# Paired CDR mutations in an antibody Fv against an HPr family phosphocarrier protein

The target is an HPr family phosphocarrier protein from Pumilibacter, and the binder is an antibody Fv.

Target sequence: MVFKETAVGRVFTHTDAQQIVGRCMRYDSEITFEMGTKKINGKSLMGVISMALKSDDVVTVIAKGDDQEDALAAAVKMLSAKHPE

Starting design, heavy and light chains: VH: DVQLQESGPSLVKPSQTLSLTCSVTGDSVSSNSWSWIRKFPGNRLEYMGYVSSSGRAYYNPSLKSRISITRDTSKNQYYLDLNSVTTEDTATYYCANRDKDYWGQGTLVTVSA VL: DIVLTQSPATLSVTPGNSVSLSCRASQSVLSFLHWYQQKSHESPRLLIKYGNTKESGIPSRFSGSGSGTDFTLSINSVETEDFGMYFCQQDLGKLATFGGGTKLEIK

Predicted starting complex, target first:
């Protein structure tokens, strides 16, 4: 498995949470977002919404599976982006 | 800016391998994901697969291991190989960026005896 | 596999009138539905991304709506340059899929 810590780039709306979840769903790997004591499935819309992500929150992304390097890179990019896609 | 150009044969015989090259300028093949898409006669589009920034390839299951998508980062190119072609593989083939609206102009490949 | 069904297959319209094109997904694609235009002898051109976000440089007469399974592309006051093929594409999950297309033609 692989992991990386990143700072969240902006306040995430419900629309932003949908985009993260949809991008994570591209990958076979398990994707977990950790923030404080929370461990959230990156493919769970309600889970990601519950994180209430805002600028400069620190999230650890964990990916495990055959495509874990691609999954990690994609999730970190989405979380750290200053602007929506 | 980013430009994509398909190159390869316009005519391929049945049972042979169709091989195409996409040359990319204005961006690195190692920093993005790059797709092959084809348009059949009758205007049906099919997403064939892509190669990711890590070099891992992802394929349409309908192509059943006939397909290979590879890249050469030193030449800034990526490739399509489609094995055991039939006349049903006659199409216009496009290279494209997976996430951004960058497409090649397309190249018609005819599969005929 | 996510199937996109576009309707109608062909839409005949007099320039100046408005039209709506439908795309239905076999399962929810969230907001991951995009609209492309393809004119004869050209590559596809992205019009609308994420259901309702117009791409830069796209005329204001184009708009998109819907989410989940039902999506609509609207063209208000069709111009002669708008005739051609329109495809919806989903990119939720591993691989994208395209709808069968709607041909917009002059009535």
């Amino acid at each position: 498995m692989v992991f990386k810590e990143t700072a969240v780039g902006r306040v995430f709306t419900h629309t932003d949470a949908q985009q993260i979840v949809g991008r994570c769903m591209r990958y076979d790997s398990e994707i977990t977002f950790e923030m404080g004591t929370k461990k959230i499935n990156g493919k769970s819309l309600m889970g990601v919404i519950s994180m209430a992500l805002k600028s400069d929150d620190v999230v650890t992304v964990i990916a495990k599976g055959d495509d874990q390097e691609d999954a990690l890179a994609a999730a970190v990019k989405m979380l750290s982006a200053k602007h929506p896609e | 800016d980013v430009q994509l150009q398909e190159s390869g044969p316009s005519l391929v015989k049945p049972s042979q391998t169709l091989s195409l090259t996409c040359s990319v300028t204005g961006d690195s093949v190692s920093s993005n994901s790059w797709s092959w898409i084809r348009k059949f006669p009758g205007n049906r589009l099919e997403y064939m697969g892509y190669v990711s920034s890590s070099g891992r390839a992802y394929y349409n299951p309908s192509l059943k291991s006939r397909i290979s998508i590879t890249r050469d980062t030193s030449k800034n190119q990526y490739y399509l190989d489609l094995n055991s072609v039939t006349t049903e593989d006659t199409a216009t083939y496009y290279c494209a960026n997976r996430d951004k609206d960058y497409w090649g102009q397309g190249t018609l490949v005819t599969v005929s005896a | 596999d996510i199937v996109l069904t576009q309707s109608p297959a062909t839409l005949s319209v007099t320039p100046g009138n408005s039209v709506s094109l439908s795309c239905r997904a076999s399962q929810s694609v969230l907001s991951f539905l995009h609209w492309y235009q393809q004119k004869s002898h050209e590559s596809p051109r992205l019009l609308i991304k994420y259901g309702n976000t117009k791409e830069s440089g796209i005329p204001s007469r184009f708009s998109g709506s819907g989410s989940g399974t039902d999506f609509t592309l609207s063209i208000n006051s069709v111009e002669t340059e708008d005739f051609g093929m329109y495809f919806c594409q989903q990119d939720l999950g591993k691989l994208a899929t395209f709808g069968g297309g709607t041909k917009l033609e002059i009535k």

Nothing here has been tested for binding at the bench: the structures and the effects of mutations alike are computed by a structure prediction model. Residues are numbered sequentially along each chain.

## Heavy-chain S54N + light-chain G93E

The first candidate changes one residue in each chain of the starting design, which serves as the current lead. Heavy-chain S54, in CDR-H2, hydrogen-bonds to target D70. Light-chain G93, in CDR-L3, makes only slight contact with target G22, M25 and R26.

Predicted affinity is lower, and the starting design remains the lead. In the model, N54 turns from D70 to the backbone of target D66, while E93 only grazes R26. Heavy-chain S33 and S53 pick up hydrogen bonds to D70, but S52 loses its own, and R56 and Y58 no longer pack against D67. These gains and losses do not clearly explain the drop, nor do they separate the two mutations.

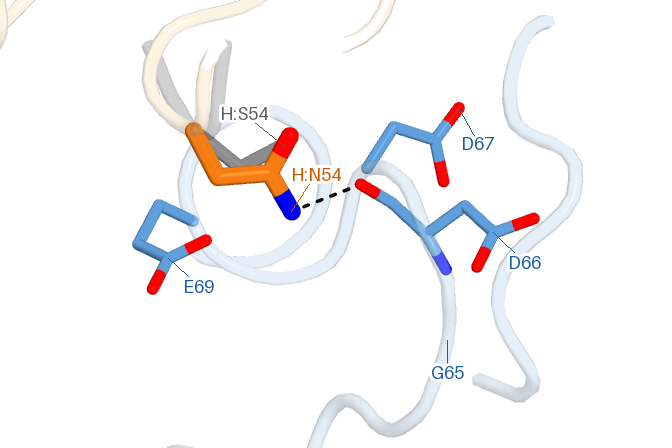
Close-up of heavy-chain S54N, with the old side chain in gray, the new one in orange and target residues G65, D66, D67 and E69 in blue. Here and below, any dashes link polar atoms that lie close in one sampled model; a bond that most other predictions lack is treated as absent in the text.

## Heavy-chain Y58W + light-chain F32S

Heavy-chain Y58, in CDR-H2, packs against target D67 and hydrogen-bonds to D70. Light-chain F32, in CDR-L1, lies against target Q18, Q19 and G22. This candidate replaces the first with a larger aromatic residue and the second with a small polar one.

It is a poorer predicted binder than the current lead, and neither mutation is kept. W58 has no lasting contact with the target, and S32 only brushes G22. New contacts form nearby: heavy-chain D99 pairs with target R23, light-chain L30 packs on V21, and light-chain S31 packs on Q18. They do not make up the difference. A likely reason is that serine is too small to replace the surface that phenylalanine covers, though the loss at position 58 may matter as much.

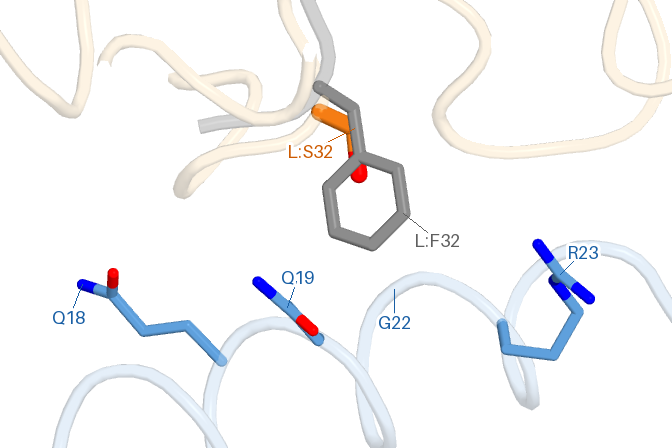
Close-up of light-chain F32S with target residues Q18, Q19, G22 and R23.

## Heavy-chain Y58E + light-chain L30Y

Here the same heavy-chain tyrosine, with its D67 packing and D70 hydrogen bond, becomes an acid. Light-chain L30, in CDR-L1, touches target Q18 only lightly and becomes tyrosine.

The predicted effect is negative, so the lead is unchanged. E58 now sits close to target D28 and D67, which carry the same negative charge, and both of the tyrosine's contacts are gone. Y30 makes slight contact with Q18 and V21. Elsewhere, the backbone of light-chain D91 hydrogen-bonds to R23 and light-chain K94 packs on R26, while heavy-chain K100 comes near R26, like charge to like. Repulsion between E58 and the target's acids probably contributes to the loss.

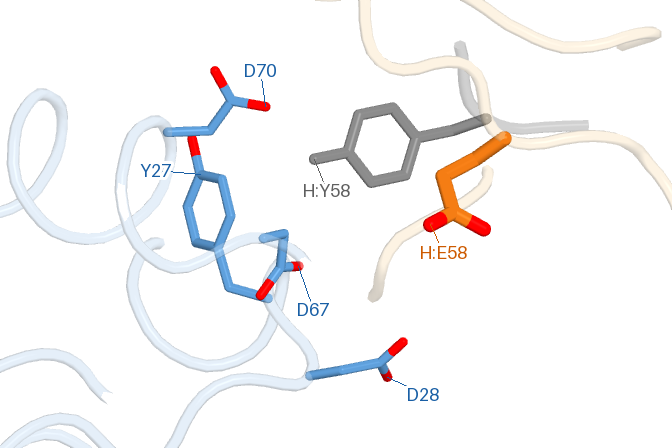
Close-up of heavy-chain Y58E with target residues Y27, D28, D67 and D70.

## Heavy-chain R98Q + light-chain L92W

Both mutations fall in third CDR loops. Heavy-chain R98 packs on target R26 despite their matching positive charges. Light-chain L92 packs on target G22 and M25.

Predicted affinity falls a long way, and the starting design stays in front. Q98 has no steady contact with the target. W92 keeps G22 and M25 and adds V21, so the light-chain side gains contact without any predicted benefit. Tryptophan's bulk may fit poorly here, but the lost arginine contact is an equally open explanation.

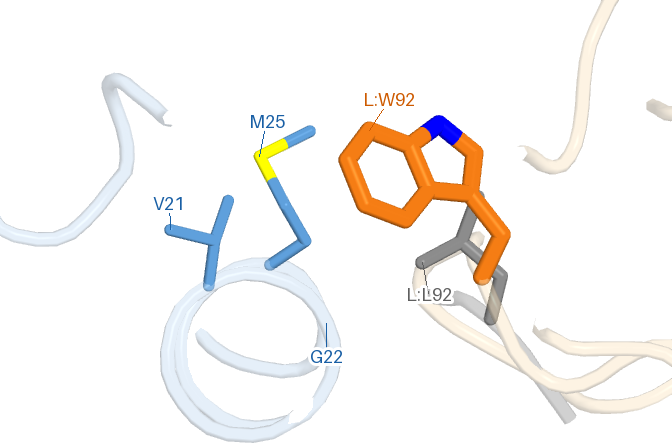
Close-up of light-chain L92W with target residues V21, G22 and M25.

## Heavy-chain Y58E + light-chain K94E

Y58E returns with a different partner. Light-chain K94, in CDR-L3, packs on target D28 and forms a salt bridge with it; the mutation reverses its charge. Heavy-chain Y58 again starts from its contacts with D67 and D70.

This candidate is a much poorer predicted binder, and neither change is carried forward. E94 packs on target R26 but lies near D28 and D67, all three acidic, and E58 has no steady contact. Heavy-chain R56 gains a salt bridge with D67, and heavy-chain R98 hydrogen-bonds to the backbone of R26, yet light-chain Y50 stops packing on E85. Y58E costs less when paired with L30Y, which suggests that reversing the charge at position 94 adds a penalty of its own.

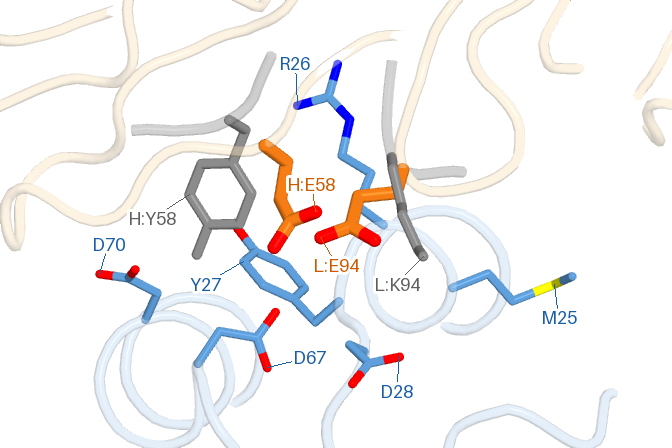
Close-up of light-chain K94E and heavy-chain Y58E with target residues M25, R26, Y27, D28, D67 and D70.

## Heavy-chain Y58R + light-chain L92Y

Position 58 now receives a positive charge in place of the tyrosine that contacts D67 and D70. Light-chain L92, which packs on G22 and M25, becomes a larger aromatic residue.

The predicted effect is strongly negative, and the lead does not change. R58 does form a salt bridge with target D28, but it gives up the tyrosine's contacts. Y92 keeps M25 and loses G22. Light-chain Y50 also loses its hydrogen bond to and packing on E85, and heavy-chain D99 pairs with R23 while coming close to the like-charged E85. One new salt bridge evidently does not offset these changes in the prediction.

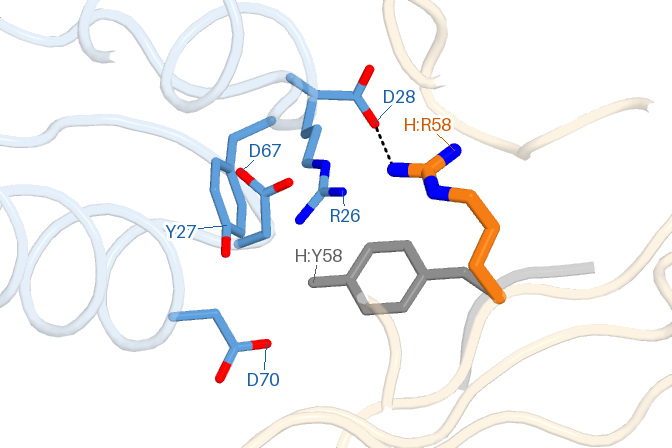
Close-up of heavy-chain Y58R with target residues R26, Y27, D28, D67 and D70.

## Heavy-chain Y58R + light-chain S31K

The same arginine is combined with a change in CDR-L1. Light-chain S31 has only slight contact with target Q18, and lysine brings length and positive charge. Heavy-chain Y58 begins, as before, with D67 and D70.

Predicted affinity is lower than the current lead's, though the fall is smaller than with L92Y as the partner. R58 again pairs with D28, K31 still does little more than graze Q18, and light-chain K94 now packs on R26. As the tyrosine's contacts are lost both times, they appear to be worth more than the D28 salt bridge. The starting design is retained.

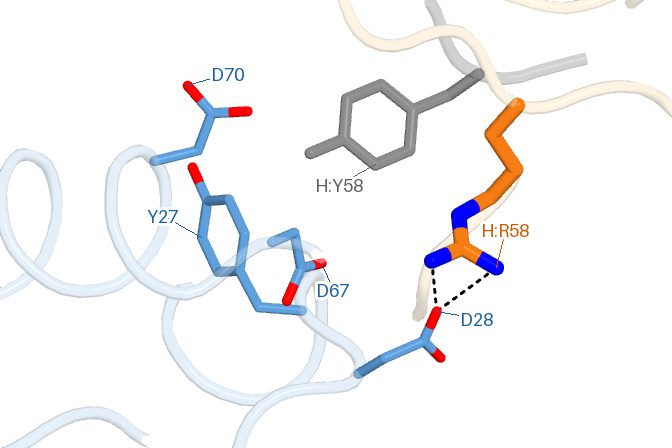
Close-up of heavy-chain Y58R with target residues Y27, D28, D67 and D70.

## Heavy-chain S54Y + heavy-chain R56L

Both mutations lie in CDR-H2. S54 hydrogen-bonds to target D70, and R56 packs on target D66 and D67. The candidate puts a large aromatic residue at the first position and an uncharged, greasy one at the second.

It ranks as a poorer predicted binder, and both mutations are dropped. Y54 packs on target E69 and D70, and its backbone hydrogen-bonds to D70. L56 keeps D67 but not D66. Meanwhile, heavy-chain Y58 loses both its packing on D67 and its hydrogen bond to D70. Leucine also has no positive charge to set against the acidic residues, a plausible part of the cost.

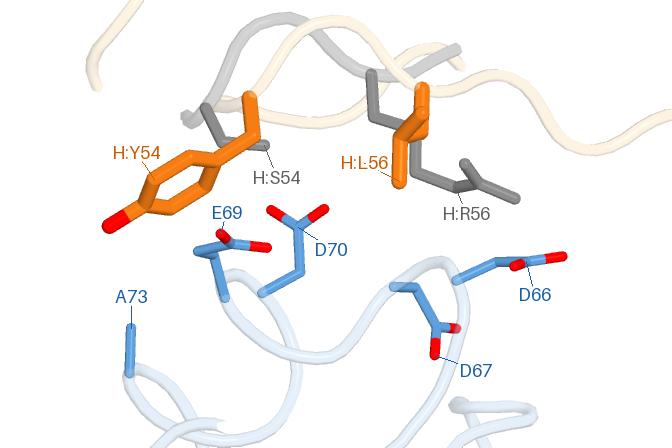
Close-up of heavy-chain R56L and S54Y with target residues D66, D67, E69, D70 and A73.

## Light-chain F32Y + light-chain K94R

These are two conservative mutations. F32 packs on target Q18, Q19 and G22, and tyrosine keeps the ring while adding a hydroxyl. K94 packs on D28 and forms a salt bridge with it, and arginine keeps the charge.

Even so, predicted affinity is lower, and the lead stays as it is. Y32 hydrogen-bonds to the backbone of target Q19 and R23 and packs on G22 and R23, but no longer packs on Q18 or Q19. R94 retains the salt bridge without the packing. The new hydrogen bonds would not by themselves suggest a loss, so the contacts leave this result only partly explained.

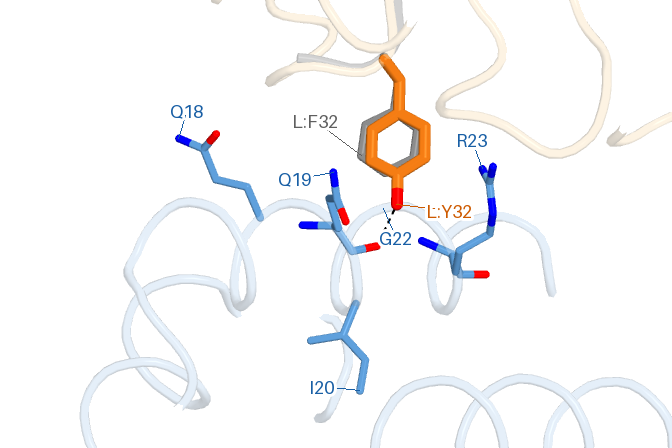
Close-up of light-chain F32Y with target residues Q18, Q19, I20, G22 and R23.

## Heavy-chain S54D + heavy-chain R56K

CDR-H2 changes at the same two positions again. S54 starts with its hydrogen bond to D70 and R56 with its packing on D66 and D67. One becomes an acid; the other keeps its positive charge on a different side chain.

Predicted affinity drops sharply, and neither mutation survives. D54 sits near target D70, negative beside negative, and K56 has only slight contact with D66. Heavy-chain S52 and Y58 both lose their hydrogen bonds to D70. Repulsion between D54 and D70 is a likely contributor, although K56's weaker contact could also count.

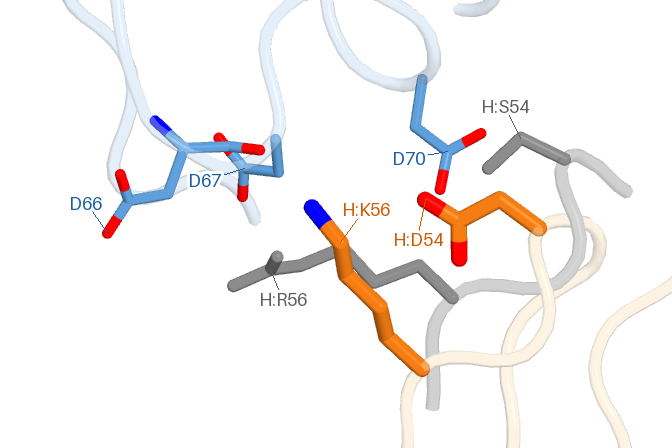
Close-up of heavy-chain R56K and S54D with target residues D66, D67 and D70.

## Heavy-chain N32Q + light-chain L92I

Heavy-chain N32, in CDR-H1, has no steady contact with the target, and glutamine lengthens it by one carbon. Light-chain L92 packs on target G22 and M25, and isoleucine is a greasy residue of the same size but a different shape.

This candidate is a better predicted binder and becomes the current lead, carrying both mutations forward. Q32 still has no steady contact, while I92 packs on the same G22 and M25. Isoleucine evidently suits this greasy contact, but because the listed contacts are the same before and after, they do not show where the gain comes from or which mutation supplies it.

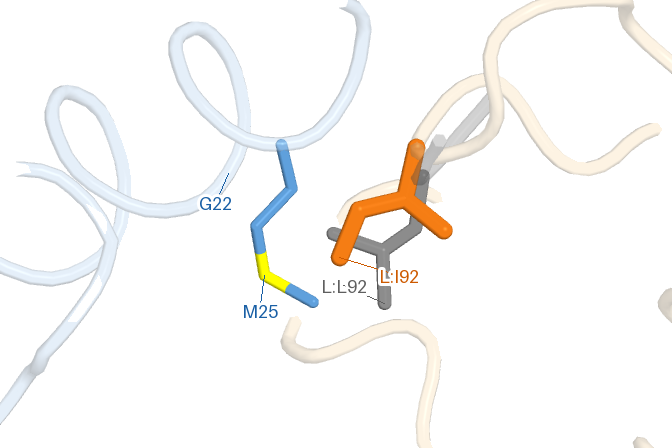
Close-up of light-chain L92I with target residues G22 and M25.

## Light-chain F32M + light-chain A96Q

In the new lead, light-chain F32 packs on target Q19, G22 and R23. Methionine is also greasy, but flexible and not aromatic. Light-chain A96, in CDR-L3, has no steady contact with the target and becomes a larger polar residue.

Predicted affinity is far lower, so the lead keeps F32 and A96. M32 still packs on Q19 and G22 but not R23, and Q96 makes no steady contact. Other changes are wider: heavy-chain Y58 loses D67 and D70, and light-chain D91 loses its salt bridge with R23. Light-chain L30 gains packing on V21, the backbone of S31 a hydrogen bond to Q18, and K94 packing on R26. The pair does not reveal which mutation is responsible.

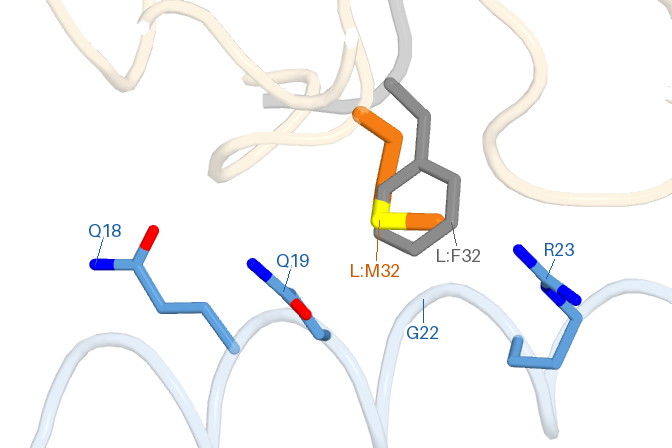
Close-up of light-chain F32M with target residues Q18, Q19, G22 and R23.

## Heavy-chain R98Q + light-chain I92T

Heavy-chain R98 packs on target R26, as it does in the starting design, and R98Q now appears beside a different change at light-chain position 92. There, I92 packs on G22 and M25, and threonine is smaller and more polar.

The candidate is a much poorer predicted binder, and the lead stands. Its modelled placement is too uncertain for the new contacts to be read. Threonine offers less greasy surface to M25, which may hurt, but R98Q is present in both of its trials alongside a change at position 92, so its own effect remains unknown.

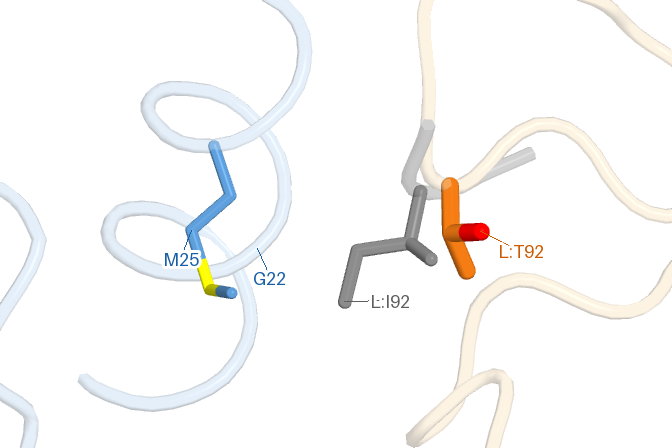
Close-up of light-chain I92T with target residues G22 and M25.

## Heavy-chain R56I + light-chain F32D

In the current lead, heavy-chain R56 hydrogen-bonds to the backbone of target D66 and packs on D66 and D67. Light-chain F32 packs on Q19, G22 and R23. The candidate removes the charge at the first position and introduces a negative one at the second.

The predicted effect is strongly negative; both original residues stay. I56 makes only slight contact with D66 and D70, and D32 does the same with G22 and R26. Heavy-chain Y58 loses its hydrogen bond to D70. Heavy-chain D99 gains a salt bridge with R23 as light-chain D91 loses one, L30 packs on V21, and the backbone of D91 hydrogen-bonds to R26. The simplest inference is that a small, charged aspartate cannot replace phenylalanine's greasy contact, with the loss of R56 perhaps adding to the cost.

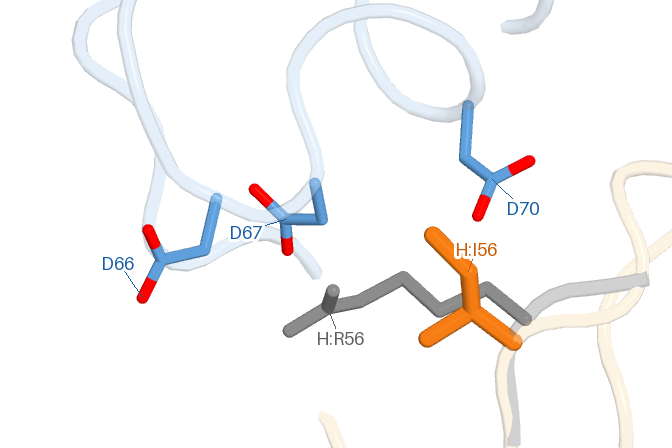
Close-up of heavy-chain R56I with target residues D66, D67 and D70.

## Light-chain S31V + light-chain F32M

F32M comes back, this time with a neighbor in CDR-L1. Light-chain S31 only lightly touches target Q18 and Q19, and valine is greasier. F32 begins with packing on Q19, G22 and R23.

Predicted affinity is higher, and this candidate becomes the current lead with both mutations. V31 packs on Q18 and Q19, M32 keeps all three of the phenylalanine's contacts, and light-chain L30 now packs on V21. The salt bridge between heavy-chain D99 and target R26 is lost. More greasy contact along this helix probably helps. F32M fares very differently here than beside A96Q, so its effect depends on its partner, or the partners drive the results.

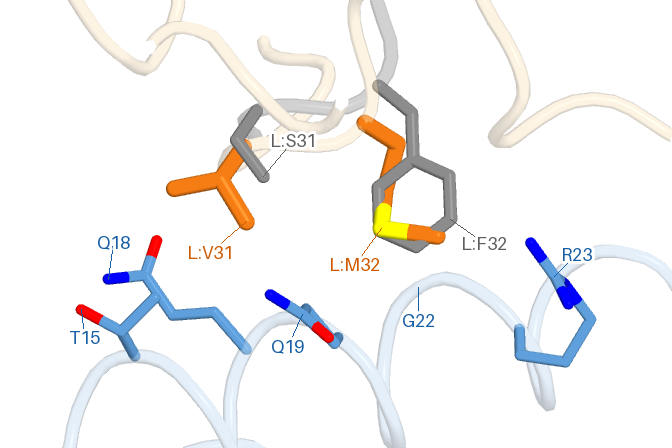
Close-up of light-chain F32M and S31V with target residues T15, Q18, Q19, G22 and R23.

## Light-chain M32Q + light-chain I92Q

Both mutations exchange a greasy residue for glutamine. M32 packs on target Q19, G22 and R23. I92 packs on G22 and M25, and its backbone hydrogen-bonds to the backbone of R26.

The result is a far poorer predicted binder, and neither glutamine is accepted. Q32 keeps only G22, and Q92 keeps M25 and the backbone hydrogen bond but not G22. Light-chain D91 also loses its salt bridge with R23. Polar side chains are probably a weak substitute for greasy ones at these contacts, though the two positions are not tested apart.

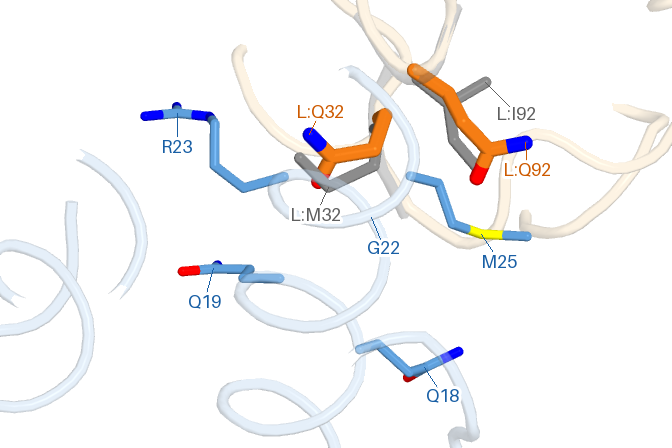
Close-up of light-chain M32Q and I92Q with target residues Q18, Q19, G22, R23 and M25.

## Overall best design

The best predicted binder overall carries heavy-chain N32Q and light-chain S31V, F32M and L92I, and it ranks better than the starting design.

Final design, heavy and light chains: VH: DVQLQESGPSLVKPSQTLSLTCSVTGDSVSSQSWSWIRKFPGNRLEYMGYVSSSGRAYYNPSLKSRISITRDTSKNQYYLDLNSVTTEDTATYYCANRDKDYWGQGTLVTVSA VL: DIVLTQSPATLSVTPGNSVSLSCRASQSVLVMLHWYQQKSHESPRLLIKYGNTKESGIPSRFSGSGSGTDFTLSINSVETEDFGMYFCQQDIGKLATFGGGTKLEIK

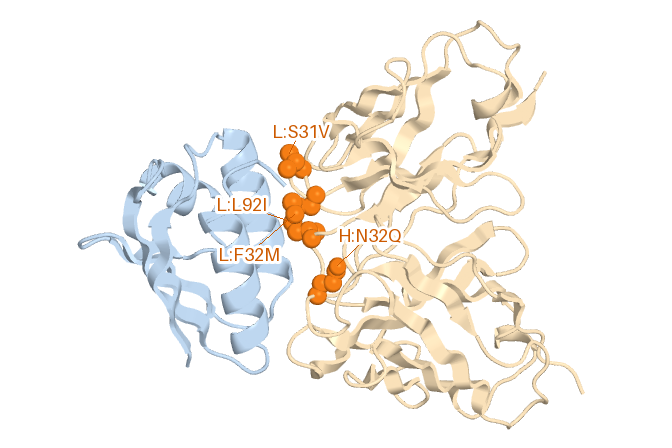
The whole final complex, with the target in pale blue, the binder in pale orange and the side chains that differ from the start shown as orange spheres.

## What this target wants from a binder

The predictions favor a binder that treats the site as two surfaces. Heavy-chain CDR-H2 faces the target's acidic residues D66, D67 and D70. There, Y58 is best left alone: tryptophan, glutamate and arginine all accompany losses, even when arginine gains a salt bridge with D28. Serine at position 54 and arginine at position 56 are also favored over every replacement tried, though each was always changed alongside another residue. Added negative charge looks especially unwise here, and light-chain K94, which pairs with D28, should stay positive, with lysine preferred so far.

The light chain covers the helix around Q18, Q19, G22 and M25. The predictions favor greasy side chains of moderate size: valine at 31, methionine at 32 beside that valine, and isoleucine at 92. Serine, aspartate and glutamine at position 32 all go with losses, as do threonine, glutamine and the large aromatics at 92. Tyrosine at 32 also fares worse, so extra hydrogen bonds do not guarantee a gain.

Between these surfaces lie target R23 and R26. Light-chain D91 forms salt bridges with both in the final model, which makes an acid there sensible to keep, although it is never mutated. Heavy-chain R98 merits caution, since both candidates with glutamine there fall far behind, each with a second mutation that may share the blame. The value of heavy-chain N32Q is likewise unresolved, as it touches nothing steadily and is tested only together with L92I.